# Fitting a nanobody to a mixed polar and apolar site on a putative nickel-responsive regulator

A surface that mixes charged side chains, aliphatic carbon and exposed backbone poses a chemical problem: a binder must cover the apolar parts while replacing the hydrogen bonds that the polar groups made with water. The site examined here, on a putative nickel-responsive regulator, was such a surface, and the binder was a nanobody. A model that predicts structures supplied every complex and every effect on binding described below, and none was measured.

Target sequence: MLKRFSISMDDRLLKKFDDFVKKRNYNSRSHAIRDLIRNAIIETEIKEGNKDIFGTITLVYDHEAKGISGKITHLQHGYLSEIRAAIHVHVDKKNCLETLIVHGKANIIKEIAERLEGIKGVKHVKFVMTKPEV

Starting nanobody: QVQLQESGGGLVQPGGSLRLSCAASGLTIKSYQKSWYRQAPGKERELVATTRPSDDSGQYADSVKGRFTISRDNAKNTVSLQMNSLKPEDTAVYYCNLFSFPKKDTEDYWGQGTQVTVSS

Co-folded model of the target and the binder:
Amino acid sequence: MLKRFSISMDDRLLKKFDDFVKKRNYNSRSHAIRDLIRNAIIETEIKEGNKDIFGTITLVYDHEAKGISGKITHLQHGYLSEIRAAIHVHVDKKNCLETLIVHGKANIIKEIAERLEGIKGVKHVKFVMTKPEV
Amino acid sequence: QVQLQESGGGLVQPGGSLRLSCAASGLTIKSYQKSWYRQAPGKERELVATTRPSDDSGQYADSVKGRFTISRDNAKNTVSLQMNSLKPEDTAVYYCNLFSFPKKDTEDYWGQGTQVTVSS
């Protein structure tokens, strides 16, 4: 159920906001405001660590590094409930790109990413957290 | 020197229970991913149960869910596996594992194993 409220805003700020709405191809001021609020709330929940979130963890690794595939799998055994899917591809002769689809508490998802980054032969780890509704 | 010592294995009837214990020396288990693996004759080693460093939640293989419980005692520096409702297919050598990510290198320690035999 949608609810309505009103905002008072300085004329100069509103003009800048309307330019932002146009530049980002938002359909309306309301669309843009909802998106901004959603992103702010998600960032707060990630910071709290105990909130349930969805996300991806993406890593690049040297698949020829000694025992690296086994170490990555071994680590993932600790997170069977959070890791929902994994996709990997060979980027070139030495490098694999792997993306994990994850669901769980934000602090656990951060732990997975940090532990992966600690494995010798893992070059980059990035993760993105989001949720379907705020 | 790091050492892991498993104990508590043995022969048990189907439906029985055993409690495995893994005492660690030369390290503090708190920061490690703590696991039990098993290997039956002619098969590859498989995960049984694991905990992670941050929240002590147990993760379990589907074949043992509801029957096995992993736990730890940081003060005694031990990891335990309570095995209930044992079946002949649980017969295997059970290994304690501690897995970490030190700042530069991954640490991966294994015990020698303890035999569990479930037979009527």
């Amino acid at each position: 159920m949608l609810k309505r409220f009103s905002i008072s805003m300085d004329d100069r700020l509103l003009k800048k906001f309307d330019d932002f709405v146009k530049k980002r191809n938002y359909n309306s001021r309301s669309h843009a405001i909802r998106d901004l609020i959603r992103n702010a709330i998600i960032e707060t929940e990630i910071k709290e660590g105990n909130k349930d979130i969805f996300g991806t963890i993406t890593l690049v690794y040297d698949h020829e590094a000694k025992g690296i595939s086994g170490k990555i799998t071994h680590l993932q055994h600790g997170y069977l409930s959070e890791i929902r899917a994994a996709i990997h591809v060979h980027v070139d002769k030495k490098n694999c790109l792997e993306t994990l689809i994850v669901h769980g508490k934000a602090n656990i998802i951060k732990e997975i990413a940090e532990r992966l980054e600690g494995i010798k032969g893992v070059k980059h780890v990035k993760f993105v957290m989001t949720k379907p509704e705020v | 020197q790091v050492q892991l010592q498993e104990s508590g294995g043995g022969l048990v009837q189907p439906g029985g229970s055993l409690r495995l214990s893994c005492a660690a020396s030369g390290l503090t288990i708190k920061s490690y991913q703590k696991s039990w693996y098993r290997q039956a004759p002619g098969k590859e080693r498989e995960l049984v149960a694991t905990t992670r460093p941050s929240d002590d939640s147990g993760q379990y293989a589907d074949s043992v869910k509801g029957r096995f419980t992993i736990s730890r005692d940081n003060a005694k520096n031990t990891v335990s596996l309570q095995m209930n409702s044992l079946k002949p297919e649980d017969t295997a050598v059970y290994y304690c594992n501690l897995f970490s990510f030190p700042k530069k290198d991954t640490e991966d320690y294994w015990g020698q194993g303890t035999q569990v035999t479930v037979s009527s």

Residues are numbered sequentially along each chain, without an antibody numbering scheme. The site comprised two helical stretches of the target, one bearing Lys71, His74, Leu75, His77 and Gly78, the other Ile108, Glu111, Arg115 and Gly118, together with loop residues Tyr79 to Glu82 and Ile119. All mutations were in the nanobody. Each mutant was made from, and compared with, the current lead, initially the starting design.

## Pro53 to Leu and Phe101 to Tyr

Predicted affinity was far lower with Pro53 to Leu in CDR2 and Phe101 to Tyr in CDR3. The proline had rested against the target's Arg115 and the phenylalanine against its Gly118, but the mutant could not be placed reliably. Lost loop rigidity or a poorly accommodated hydroxyl could have been responsible.

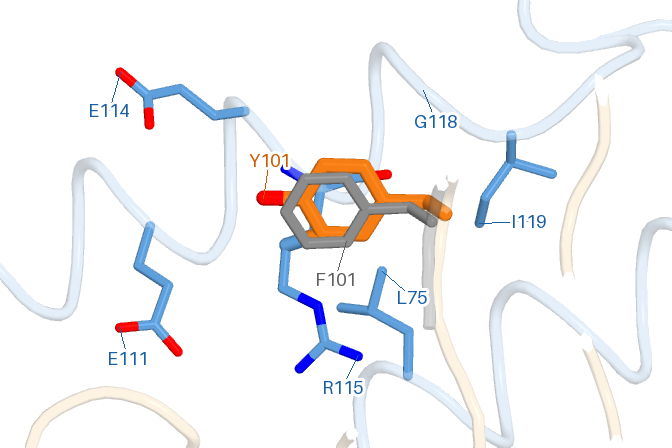
Phe101 to Tyr near the target's Glu111, Arg115 and Gly118, with the old side chain gray, the new one orange and target residues blue. In every panel, a dashed line is a polar contact in that particular model; the description keeps to bonds found in a majority of the models.

## Phe99 to Leu

Phe99 to Leu, in CDR3, gave stronger predicted binding and became the current lead. The ring had touched the target's Lys71, His74 and Leu75; leucine kept the latter two. Some contacts elsewhere lapsed, including the hydrogen bond from framework Tyr37 to the target's His74. However, the nanobody's Ser100 backbone gained a bond to Arg115, while its Arg52 and Phe101 both reached the target's Glu111. The smaller apolar side chain may have let CDR3 settle more closely.

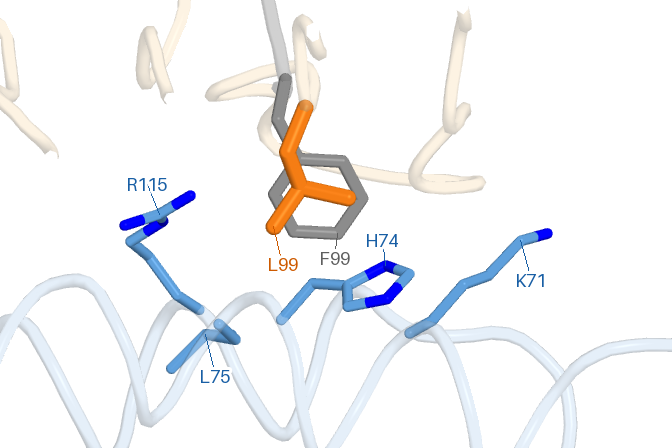
Phe99 to Leu beside the target's Lys71, His74, Leu75 and Arg115.

## Ser31 to Asp and Thr106 to Val

Combining Ser31 to Asp in CDR1 with Thr106 to Val in CDR3 lowered predicted affinity. Neither residue at position 31 engaged the target steadily. Valine preserved the backbone bonds to the target's Lys71 and Gly118 and the packing on Ile119, but lacked the hydroxyl through which threonine also bonded to the Gly118 backbone. In CDR2, Arg52 lost its hold on the target's Gly78 and Tyr79.

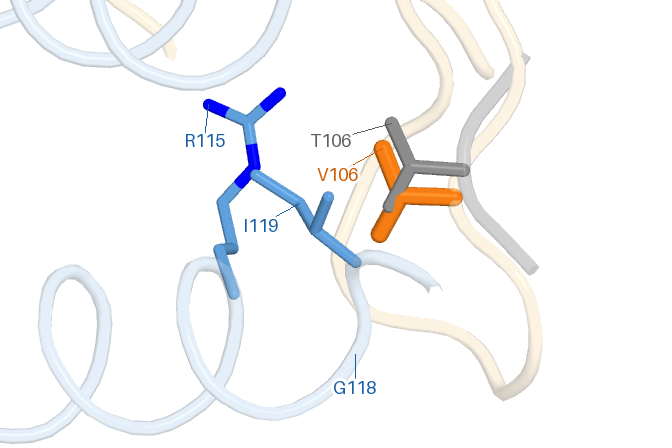
Thr106 to Val near the target's Arg115, Gly118 and Ile119.

## Ser54 to Asn and Ser100 to Val

The mutant carrying Ser54 to Asn in CDR2 and Ser100 to Val in CDR3 was predicted to bind more weakly. Position 54 still hydrogen-bonded to the target's Glu111, and the backbone at 100 to its Arg115. The losses lay elsewhere, including the salt bridge from Arg52 to the target's Glu82 and the backbone pairing of Thr106 with its Gly118. The larger side chains may have displaced the loops.

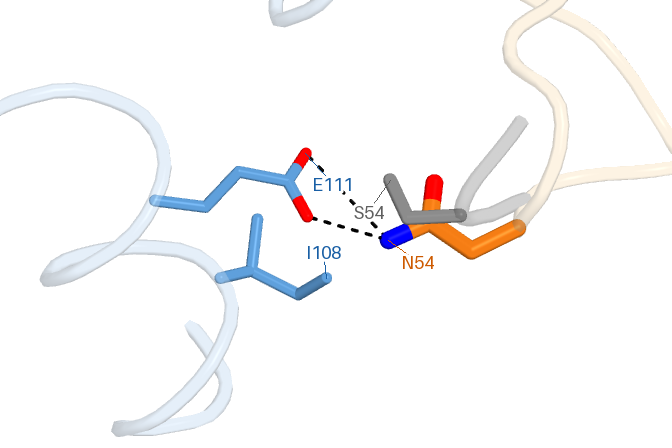
Ser54 to Asn beside the target's Ile108 and Glu111.

## Thr106 to Val

On its own, Thr106 to Val made predicted binding much weaker. Both the hydroxyl bond to the target's Gly118 and the backbone bond to its Lys71 disappeared, and Arg52 again left the target's Gly78 and Tyr79. Because valine resembles threonine in shape, the hydroxyl was probably what mattered. The smaller loss alongside Asp31 suggested some compensation by that residue, although it made no steady contact.

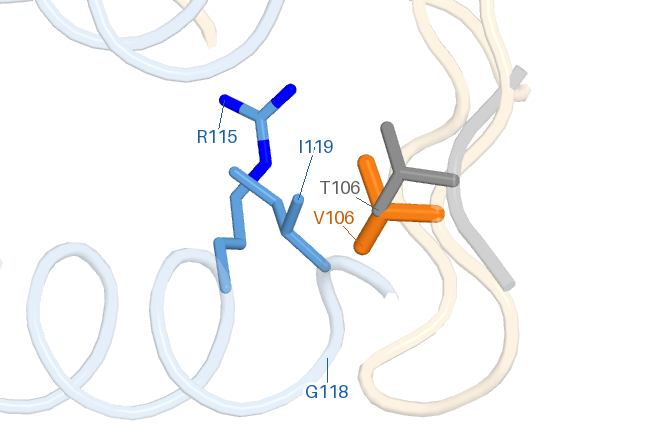
Thr106 to Val with the target's Arg115, Gly118 and Ile119.

## Asp105 to Thr and Thr106 to Val

Predicted affinity fell sharply when Asp105 to Thr accompanied Thr106 to Val in CDR3. Asp105 had paired backbone to backbone with the target's Gly118, which Thr105 only grazed. Val106 packed against the target's Arg115, Gly118 and Ile119, but this apolar contact apparently could not replace the missing hydrogen bonds.

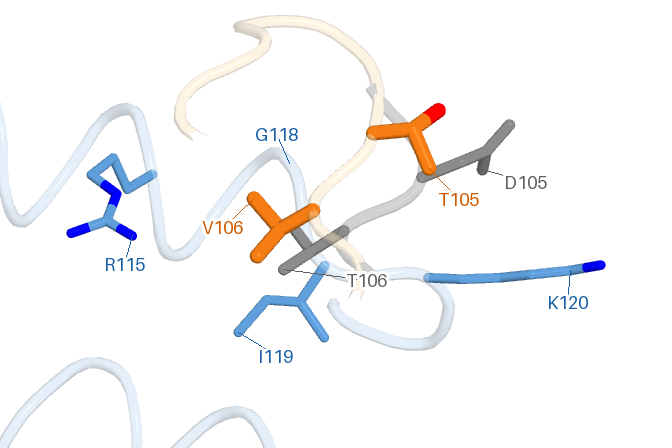
Asp105 to Thr and Thr106 to Val near the target's Arg115, Gly118, Ile119 and Lys120.

## Ser57 to Lys and Asp108 to Glu

Ser57 to Lys in CDR2 and Asp108 to Glu in CDR3 together raised predicted affinity, and both joined the current lead. Where serine had made no lasting contact, lysine hydrogen-bonded to the target's Ser81 and formed a salt bridge with its Glu82. Glu108 kept the bond to the target's His74 but no longer touched Lys71, and Arg52 released the target's Glu111. The reach and charge of lysine offered a plausible explanation, though neither mutation was tested alone.

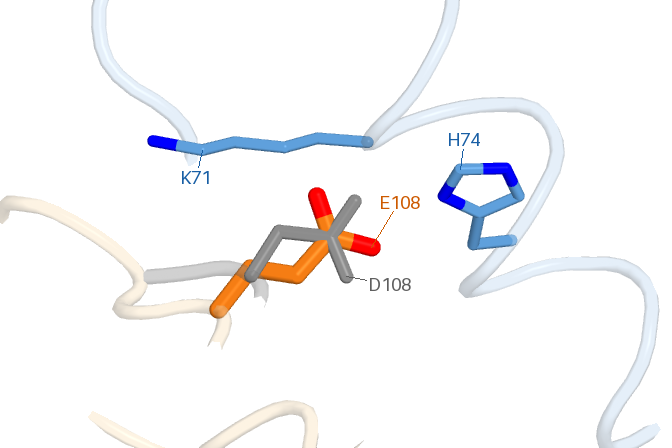
Asp108 to Glu beside the target's Lys71 and His74.

## Gln33 to Ile and Thr106 to Val

With Gln33 to Ile in CDR1 and Thr106 to Val, predicted binding was far weaker, and no dependable complex emerged. Gln33 had linked the two target helices by hydrogen-bonding to the His74 backbone and to Arg115, which an isoleucine side chain cannot do. Since Val106 was already costly, the share due to Ile33 was uncertain.

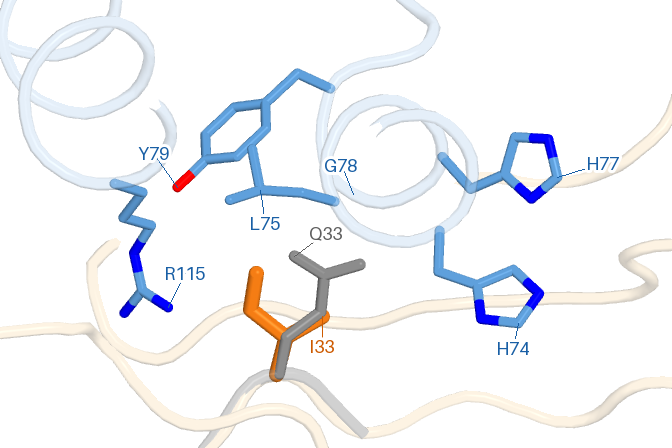
Gln33 to Ile among the target's His74, Leu75, Gly78 and Arg115.

## Ser31 to Asp and Gln33 to Ile

Pairing Ser31 to Asp with Gln33 to Ile also gave much lower predicted affinity. The binding mode was uncertain even with Thr106 intact. As position 31 had no steady partner, the likelier cause was removal of the Gln33 amide from between the target's His74 and Arg115.

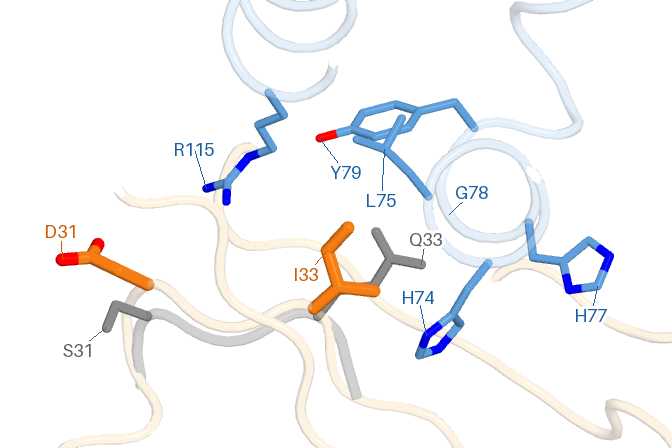
Ser31 to Asp and Gln33 to Ile, with the target's His74, Leu75 and Arg115.

## Arg52 to Met and Phe101 to Trp

A large drop in predicted affinity followed Arg52 to Met and Phe101 to Trp. Arginine had bonded to the target's Gly78 backbone, lain against Tyr79 and paired with Glu82, while phenylalanine had covered the target's Glu111 and Arg115. The mutant had no credible placement, which could reflect the lost charge, the bulkier ring or both.

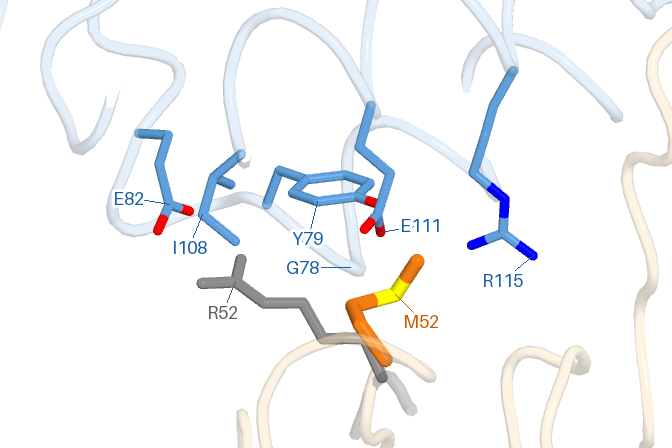
Arg52 to Met near the target's Gly78, Tyr79 and Glu82.

## Lys104 to Gly

Lys104 to Gly, in CDR3, weakened predicted binding. Either residue merely brushed the target's Gly118, but neighbouring Asp105 lost its backbone bond to that glycine. Added flexibility may have loosened this part of the loop.

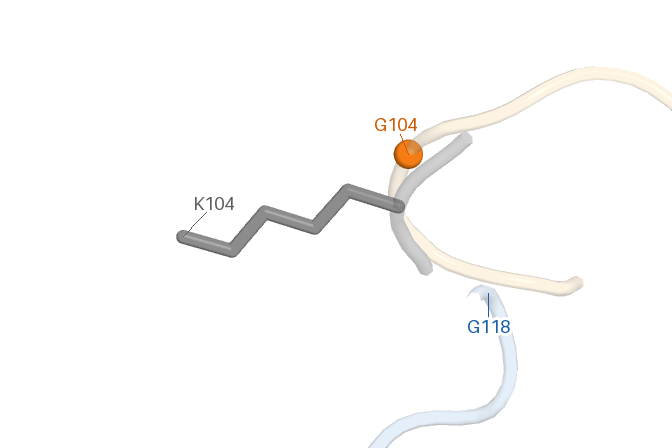
Lys104 to Gly beside the target's Gly118.

## Phe101 to Ser and Pro102 to Ala

Predicted affinity was essentially unchanged by Phe101 to Ser and Pro102 to Ala in CDR3, and the current lead was retained. Serine still touched the target's Arg115, though no longer Glu111, and position 102 remained at the fringe of its Gly118. An aromatic ring at 101 thus appeared dispensable, at least alongside Ala102.

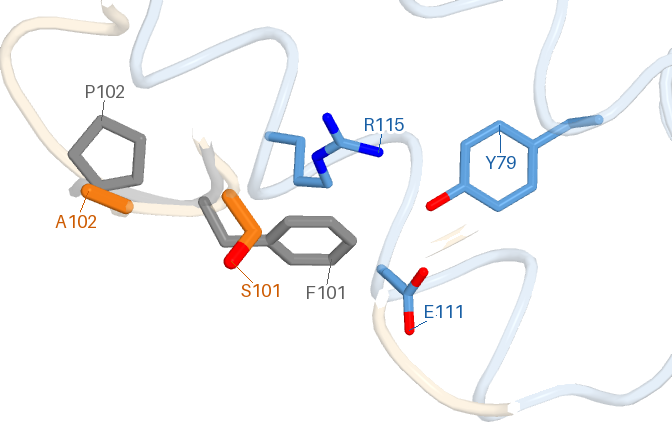
Phe101 to Ser and Pro102 to Ala near the target's Tyr79, Glu111 and Arg115.

## Glu107 to Asp

Shortening the CDR3 side chain with Glu107 to Asp gave lower predicted affinity. Neither acid contacted the target steadily, and the only changes elsewhere were gains, so the contacts did not explain the result.

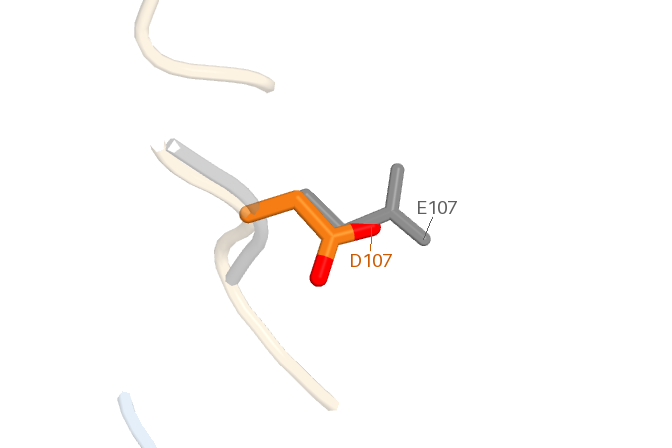
Glu107 to Asp, with no target residue near enough to be drawn.

## Asp55 to Ile

Asp55 to Ile, in CDR2, left predicted binding about the same and was not carried forward. Aspartate had skimmed the target's Ile108, and isoleucine found no stable partner. Arg52 regained the target's Glu111 while Lys57 lost its bond to Ser81, changes that may have offset each other.

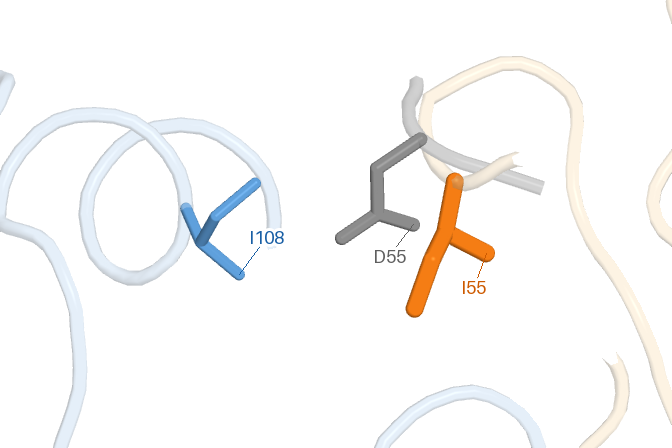
Asp55 to Ile near the target's Ile108.

## Ser31 to Asp and Gly58 to Leu

Predicted binding was stronger with Ser31 to Asp and Gly58 to Leu, and this mutant became the current lead. Neither position held a steady target contact before or after, although framework Leu47 now packed on the target's Leu80. Replacing the glycine may have steadied CDR2, but the contacts explained little and the two contributions could not be separated.

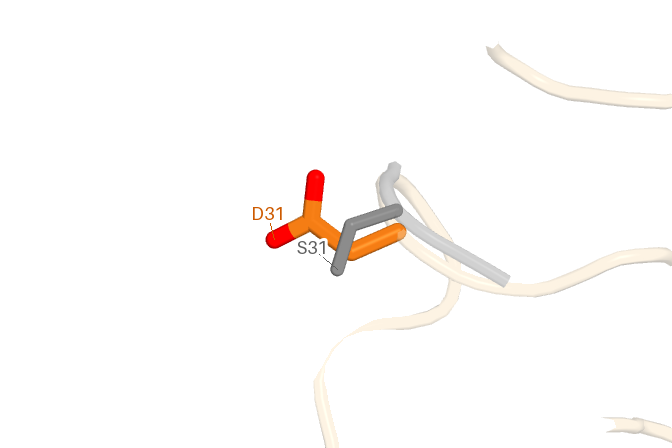
Ser31 to Asp, with no target residue within drawing distance.

## Ser54 to Asn and Leu99 to Lys

Ser54 to Asn with Leu99 to Lys produced far weaker predicted binding and no well-defined complex. Ser54 had bonded to the target's Glu111, a contact that asparagine had preserved earlier. Suspicion therefore fell mainly on Lys99, which would bring a positive charge to the packing site on the target's His74 and Leu75, near its Lys71 and Arg115.

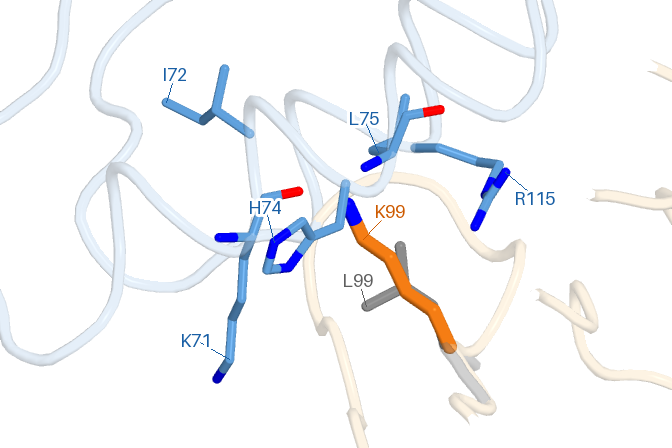
Leu99 to Lys, laid onto the earlier design's pose, near the target's Lys71, His74, Leu75 and Arg115.

## Gln33 to Met and Arg52 to Asn

Predicted affinity was much lower for Gln33 to Met with Arg52 to Asn, and the mutant's position on the target was unresolved. Methionine could not reproduce the amide's bonds to the target's His74 and Arg115, and asparagine lacked the length and charge to pair with its Glu82. Either loss might have contributed.

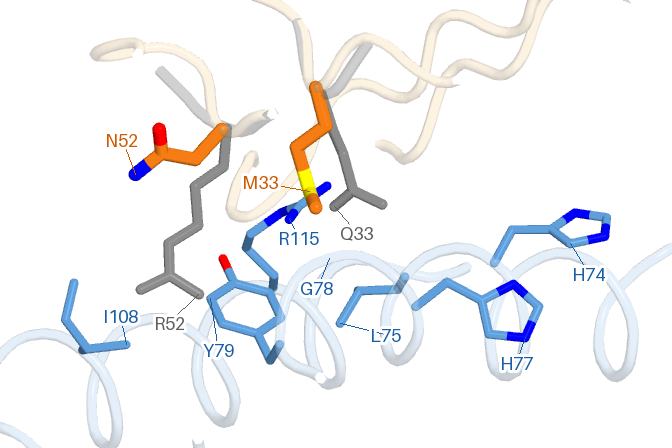
Gln33 to Met and Arg52 to Asn, laid onto the earlier design's pose, near the target's His74, Gly78, Tyr79 and Arg115.

## Arg52 to Leu

The single mutation Arg52 to Leu weakened predicted binding. Leucine packed on the target's Gly78 and Tyr79 but gave up the hydrogen bond to Gly78 and the salt bridge to Glu82. Lys57 took over the pairing with that glutamate, perhaps limiting the loss. Packing alone appeared to supply only part of what arginine provided.

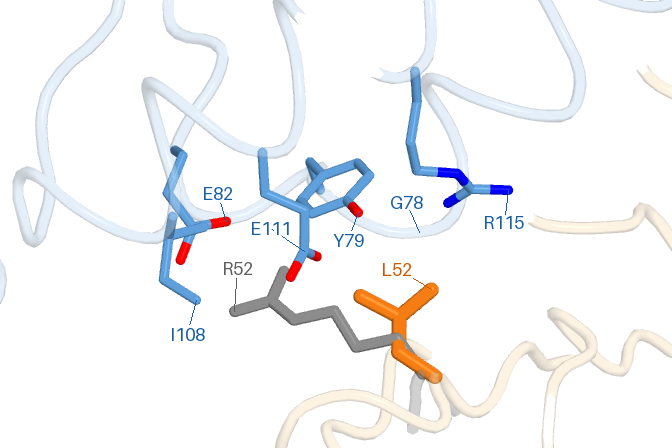
Arg52 to Leu beside the target's Gly78, Tyr79 and Glu82.

## The final design and the requirements of the site

The best design carried Ser31 to Asp, Ser57 to Lys, Gly58 to Leu, Phe99 to Leu and Asp108 to Glu. Its predicted affinity was far higher than that of the starting nanobody, and its interface was modelled with confidence.

Final nanobody: QVQLQESGGGLVQPGGSLRLSCAASGLTIKDYQKSWYRQAPGKERELVATTRPSDDKLQYADSVKGRFTISRDNAKNTVSLQMNSLKPEDTAVYYCNLLSFPKKDTEEYWGQGTQVTVSS

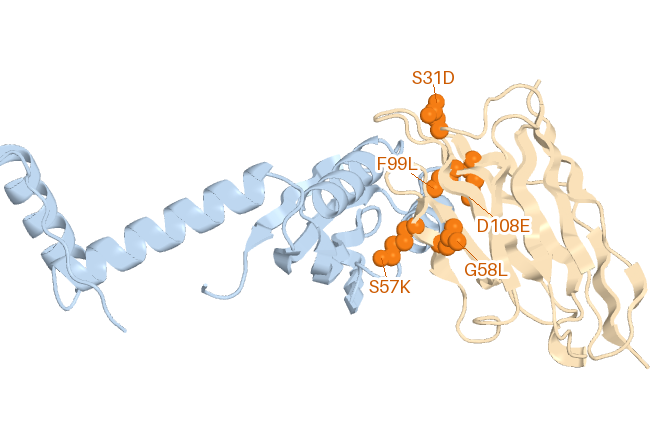
The final complex, with the target pale blue, the nanobody pale orange and side chains that differ from the start as orange spheres.

The predictions favored polar side chains that satisfied the target's backbone and charged groups: Gln33 between the target's His74 and Arg115, Arg52 at its Gly78 and Glu82, and the Thr106 hydroxyl at its Gly118. They preferred leucine to phenylalanine at position 99, against the target's His74 and Leu75. Lys57, bonded to the target's Ser81, and Glu108, bonded to its His74, were favored as a pair, as were Asp31 and Leu58 outside the contact surface.

Around these, the nanobody's Ser54 bonded to the target's Glu111, Gln59 to its Gly78, Leu80 and Ser81, and the backbones of Ser100 and Asp105 to its Arg115 and Gly118, respectively. Framework residues Tyr37, Leu47 and Trp110, which were never varied, covered the target's His74, His77 and Leu80.

The predictions disfavored apolar replacements at nanobody positions 52 and 106, glycine at 104 and aspartate at 107. On the less certain evidence of double mutants, they also argued against an apolar residue at 33, a positive charge at 99 and a larger ring at 101. Isoleucine at 55, and serine at 101 with alanine at 102, were tolerated without predicted benefit.